# Side-chain swaps in a minibinder against an Escherichia coli helix-turn-helix protein

The target was a helix-turn-helix domain-containing protein from Escherichia coli. Its site was a largely helical surface with adjoining loops, and the binder was a helical protein of 78 residues.

Target sequence: MSLVEQQENINIYESALFVLLDYLNDQKQLLSVLFCGLNNYSLRVEAIVAADPAKKWYLSDVASVLCISASQLKRKLHSEGTGFSQIITEVRMKRAISLMKCGNGNIFVVARECGYNSLSYFILSFRKYYSVTPCQWLKQYGIKDTTGDG

Starting binder: SNSDWVKGFSPKTRRFRARQYSLQIKVLRFVIRDKKSIIRMMRKMGMPKMLIKLQELNLSDLKRRLRMTKEMRRAVAA

Predicted starting complex, target first:
């Protein structure tokens, strides 16, 4: 077995490990909603949105889950130095990386699964957030995490 | 297909990706089963509806991810 074949086998298990780690992280975040002794509404909103990043979340949807008004939630997030759309973007960009790390090279599908209706807008948002395009990231990650294949 | 992202993949790349997706599918089936069991337990325990609803949303998300991963495997196997 060549060194390239050994690395390929390791990379196969690595992608499955990322799926499991994503699941465990989701469970951890969902549990944080249960332990609502936290006064940090940003973390609570992040946990709720992360349950389904592709869902079209409105501020009122999340406020309803938290049993407060949309106005109150907006004020709480502002006092914490953030905003609802900022948190949505952060969660969706993390989801994009997760899908791409799991071998999803279909940027159109990644954008859709992150809740974007426009591929162009997804690419712009991704570049703004990560300073590289999704294609550039895939080339960089593929070279780093995949050997002798292409 | 709405994507040609597999166009130009070598047979070696296609086999590598197919193995990746097959293992991911096994993990996804396991965690979906685990999530369903968690939801059933939470209902029996009388946990708040809000928390059960979040778990149900996450189950739907896992099911979408399973479907997406199956589609990707089919694409590289074609």

All structures and binding outcomes below were computed, and none was measured.

## Round 1: K12R+D61N

K12R+D61N on the binder increased predicted affinity relative to the starting design. In binder helix 2, R12 kept the salt bridge to target E8 and also touched target T147. In helix 3, D61 had paired with target R95 but lay near the like-charged target D52. Neutral N61 rested against D52 and hydrogen-bonded to R95 and the target A51 backbone. Relief of charge repulsion plausibly helped, although neither swap was tested alone. Both were carried forward.

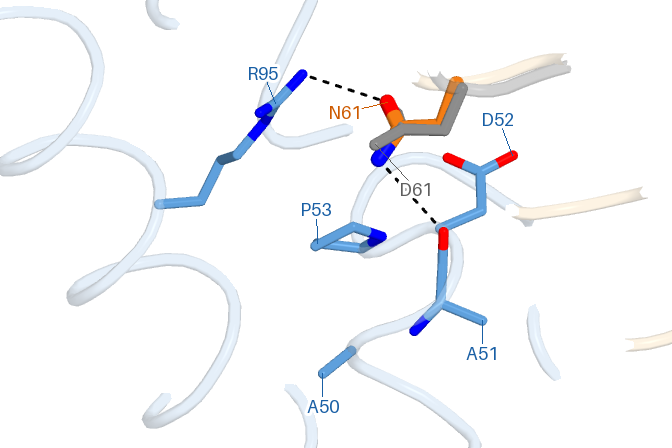
D61N near target A51, D52 and R95, with the old side chain gray, the new one orange and target residues blue. The close-ups each come from a single predicted structure, whose polar contacts are dashed; the description keeps to bonds found in a majority of the models.

## Round 2: S1E+L54Y

S1E+L54Y looked like a large step backward in predicted binding and was discarded. Binder loop position 1 had no stable target contact before or after. In helix 3, L54 had nestled against target L30 and I48, whereas tyrosine retained only I48. Its larger, more polar ring may have suited this aliphatic patch poorly.

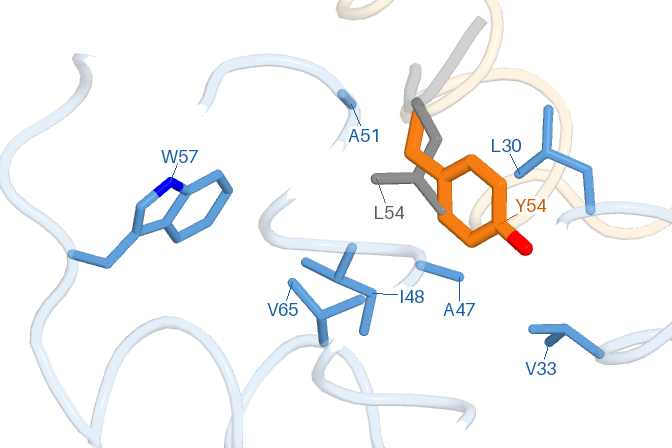
L54Y among target L30, V33, I48 and W57.

## Round 3: W5L+M72H

The W5L+M72H variant was predicted to bind far less strongly than the best design so far. In binder helix 1, W5 had covered target G105 and N106, while leucine met N106 and V109. In helix 3, position 72 moved from target N104 to V109. Either swap could have loosened the hold on this target loop, and neither was kept.

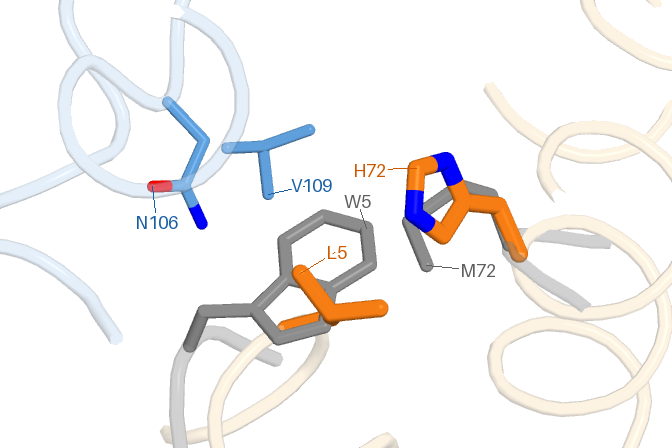
W5L+M72H near target N106 and V109, with the old binder laid onto the new pose.

## Round 4: Y21T+L54M

Modelling indicated that Y21T+L54M greatly weakened the interface, and the pair was dropped. Y21, in binder helix 2, had hydrogen-bonded to the target G103 backbone, which threonine was apparently too short to reach. Binder M54 retained target L30 and I48 and added V33. The contacts pointed toward Y21T, without excluding a cost from methionine.

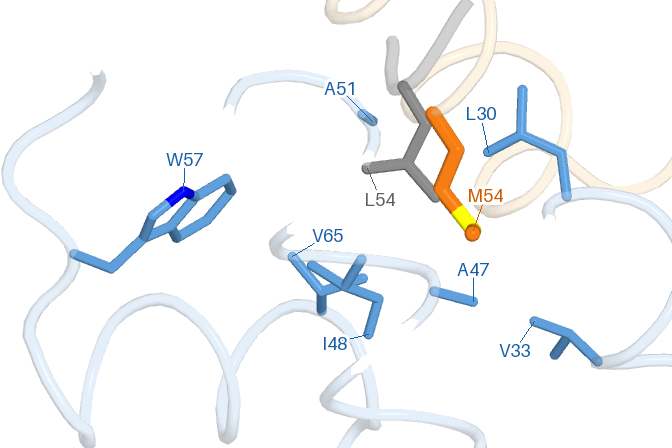
L54M among target L30, V33 and I48.

## Round 5: V31I

As a result of V31I, predicted affinity was lost, so valine stayed. In binder helix 2, isoleucine kept valine's contact with target Y23 and also reached target L20. However, binder D34 and K35 lost contacts with Y23, suggesting that the extra bulk disturbed their fit around the ring.

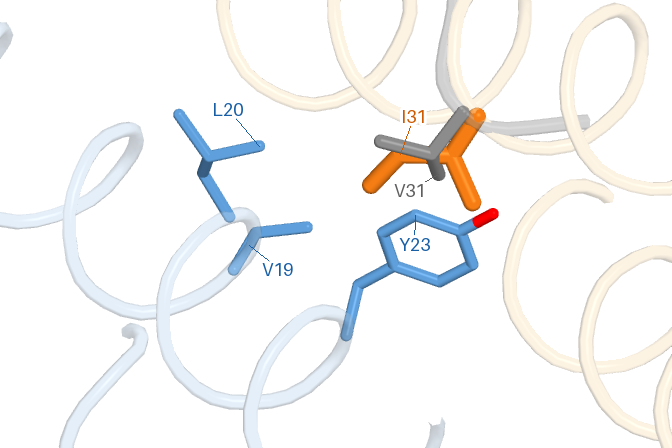
V31I beside target V19, L20 and Y23.

## Round 6: L54F+L57N

L54F+L57N sharply decreased predicted affinity and was rejected. In binder helix 3, L54 had contacted target L30 and I48, and L57 had lain against target D52, K55 and W57. The variant could not be placed reliably, so crowding by phenylalanine and lost hydrophobic cover with asparagine remained conjectures.

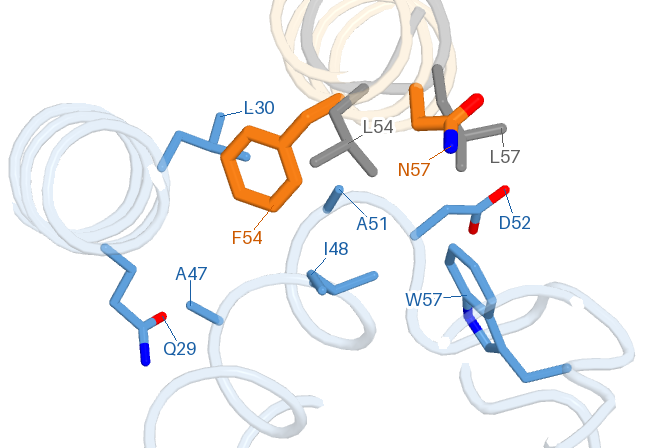
L54F+L57N laid onto the earlier design's pose, near target L30, I48, D52 and W57.

## Round 7: T13Q+V31R

T13Q+V31R appeared to be a major setback in the predictions and was not kept. In binder helix 2, T13 had hydrogen-bonded to target D145, and V31 had leaned on target Y23. No dependable binding arrangement emerged. A long, charged arginine may have fitted poorly where even isoleucine was disfavored, though T13Q could also have contributed.

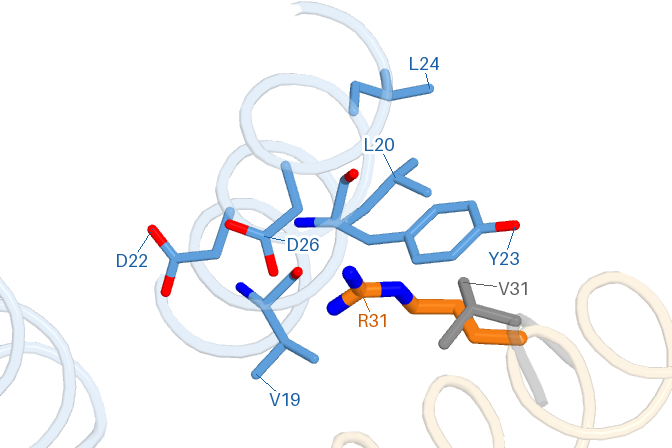
V31R laid onto the earlier design's pose, near target V19, L20 and Y23.

## Round 8: D34L+K35I

The D34L+K35I variant was computed to bind much more weakly than the best design so far and was set aside. In binder helix 2, D34 had hydrogen-bonded to target Y23, and K35 to target Q27. Leucine only grazed Y23, and isoleucine rested on it without reaching Q27. Neither side chain can form hydrogen bonds, which may account for the decline.

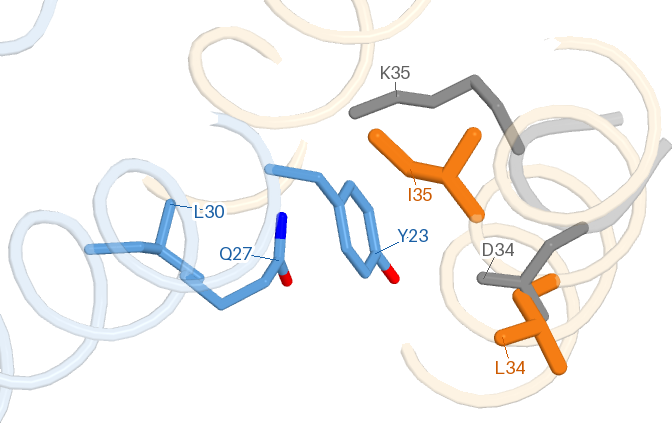
D34L+K35I beside target Y23, Q27 and L30.

## Round 9: W5D+R17Y

According to the model, W5D+R17Y weakened the interface, and both swaps were dropped. Aspartate at binder position 5 gave up tryptophan's contacts with target G105 and N106. In helix 2, R17 had hydrogen-bonded to the backbones of target G103 and I143, whereas tyrosine merely brushed that region. Either loss could have mattered.

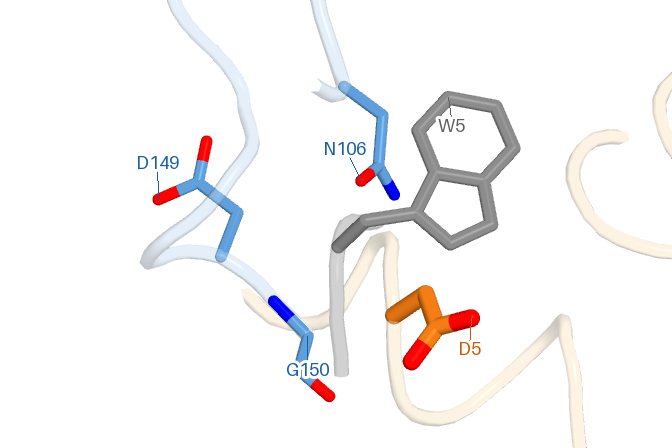
W5D near target N106, D149 and G150, with the old binder laid onto the new pose.

## Round 10: K35R

With K35R, computed affinity fell, so lysine was retained. Arginine still contacted target Y23 and hydrogen-bonded to target Q27, but the backbone hydrogen bond with Y23 disappeared, as did the bond from binder N58 to target D26. Positive charge alone seemed insufficient here, perhaps because the broader guanidinium group shifted its neighbors.

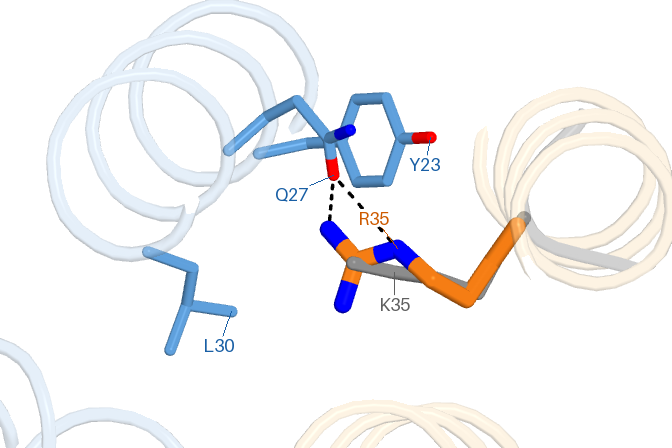
K35R beside target Y23, Q27 and L30.

## Round 11: S10E+R19L

S10E+R19L lowered predicted affinity and was not carried forward. Binder loop position 10 formed no lasting target contact with either residue. In helix 2, leucine preserved R19's contact with target I12 but lost its salt bridge to target E8 and hydrogen bond to target N9. Those polar losses offered the likelier explanation, though the swaps were not separated.

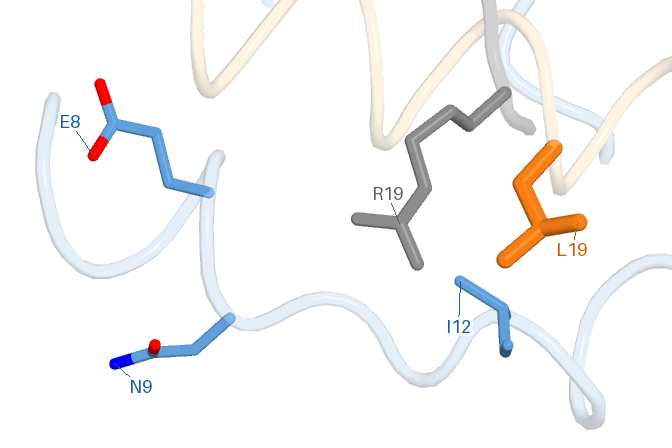
R19L beside target E8, N9 and I12.

## Round 12: L51E

The L51E mutant looked far worse in predicted binding and was discarded. L51, in binder helix 3, had sat against target V33 and L34. The variant's position on the target was uncertain, but burying a carboxylate against these hydrophobic residues would probably be costly.

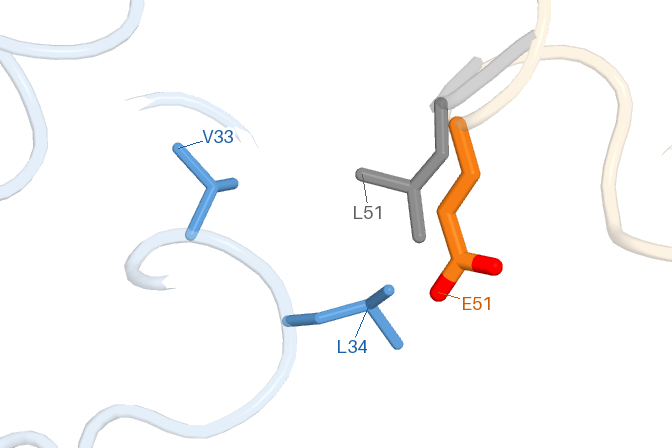
L51E laid onto the earlier design's pose, beside target V33 and L34.

## Round 13: Q20R

The Q20R variant was predicted to bind more strongly than the best design so far and replaced it. In binder helix 2, Q20 had touched target S15. Arginine kept that contact, extended to target I12 and formed a salt bridge with target D145. Binder R17 also paired with D145, while binder T13 lost its hydrogen bond there. Arginine's reach and charge likely suited a hydrophobic surface next to an acidic loop residue.

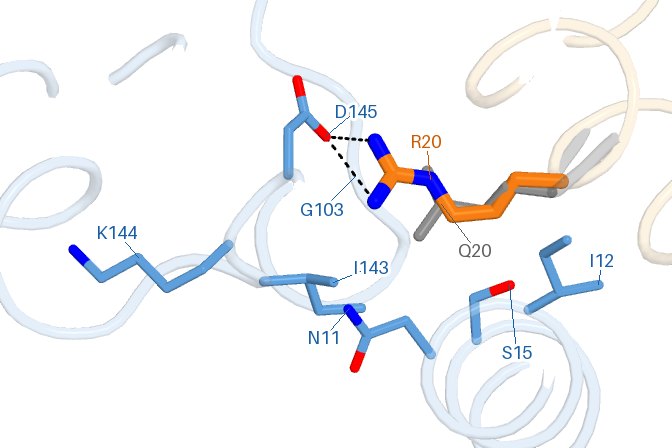
Q20R among target I12, S15 and D145.

## Round 14: F16Q+L23V

In the model, F16Q+L23V severely weakened the interface, and the pair was rejected. In binder helix 2, F16 had spanned target E8, N11, I12 and D145; glutamine held only E8, though with a new hydrogen bond. Shortening binder L23 to valine kept target I12 and A16 but lost Y13. Reduced packing at either position was a plausible cause.

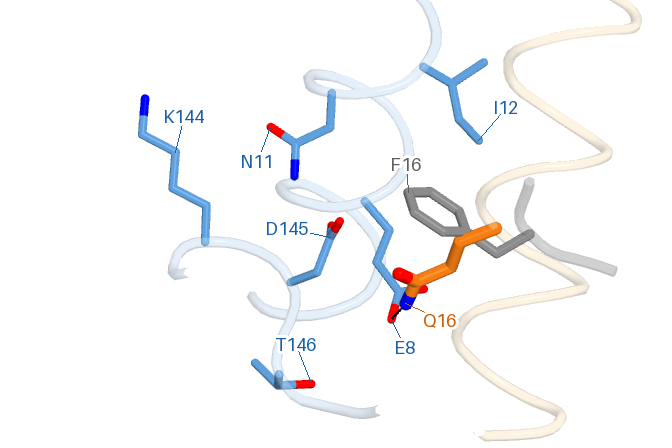
F16Q among target E8, N11, I12 and D145.

## Round 15: N58F

As a result of N58F, predicted affinity was neither clearly gained nor lost, and asparagine stayed. In binder helix 3, phenylalanine gave up a hydrogen bond to the target A51 backbone, kept packing against target L30 and A51, and added D26 and A50. The wider contact may have offset the lost bond.

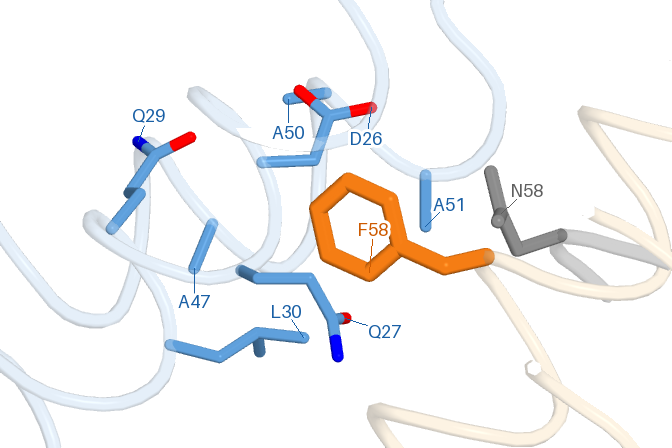
N58F among target D26, L30, A50 and A51.

## Round 16: D34H+Q55N

D34H+Q55N increased predicted affinity, and both swaps were kept. Binder H34 lost aspartate's hydrogen bond to target Y23 and only skimmed the ring, while position 55 in helix 3 remained at the fringe of target Q27 and L30. These direct contacts did not explain the gain. Binder K35 and N58 made new contacts with target Q27, so the benefit may have been indirect.

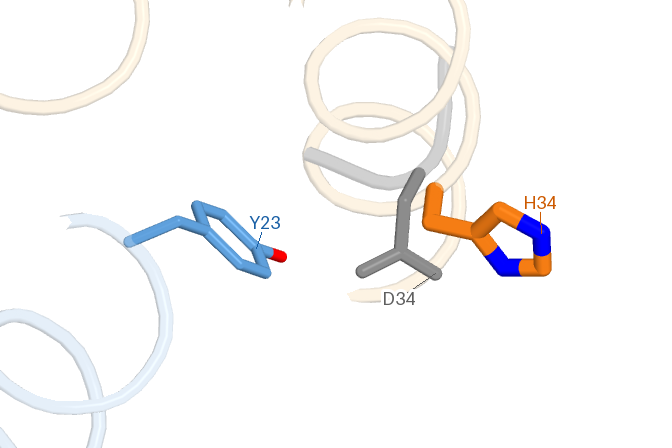
D34H beside target Y23.

## The final design

The best design overall carried K12R+Q20R+D34H+Q55N+D61N. It was predicted to bind far better than the starting design, with a confidently modelled interface.

Final binder: SNSDWVKGFSPRTRRFRARRYSLQIKVLRFVIRHKKSIIRMMRKMGMPKMLIKLNELNLSNLKRRLRMTKEMRRAVAA

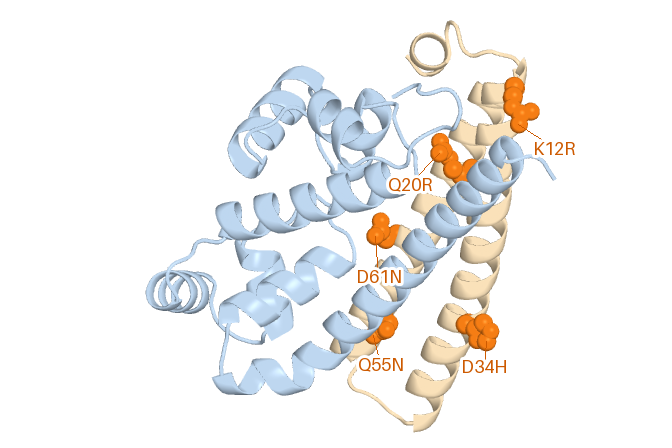
The final complex, with the target pale blue, the binder pale orange and side chains that differ from the start as orange spheres.

## What this target wants from a binder

Along binder helix 2, the predictions favored arginines facing acidic residues: positions 12 and 19 toward target E8, and 17 and 20 toward target D145. Only R20 was supported by a single swap. Alongside them, they favored hydrophobic F16 and L23 over target I12, a compact V31 against target Y23, and K35 bonded to target Q27. Aspartate at binder position 34 appeared dispensable.

Along helix 3, the predictions favored leucines at 51, 54 and 57, facing target L34, I48 and W57, and a neutral hydrogen-bonding residue at 61, between target D52 and R95. Binder position 58 accepted asparagine or phenylalanine. Aromatic binder residues W5 and Y21 seemed worth keeping against the target's G103–N106 loop.

The clearest changes to avoid, by prediction, were a negative charge at binder position 51 and extra bulk at 31 or 35. Replacing binder L54 or shrinking the aromatic side chains also accompanied weaker predicted binding, but only in paired swaps, so their individual costs remained uncertain.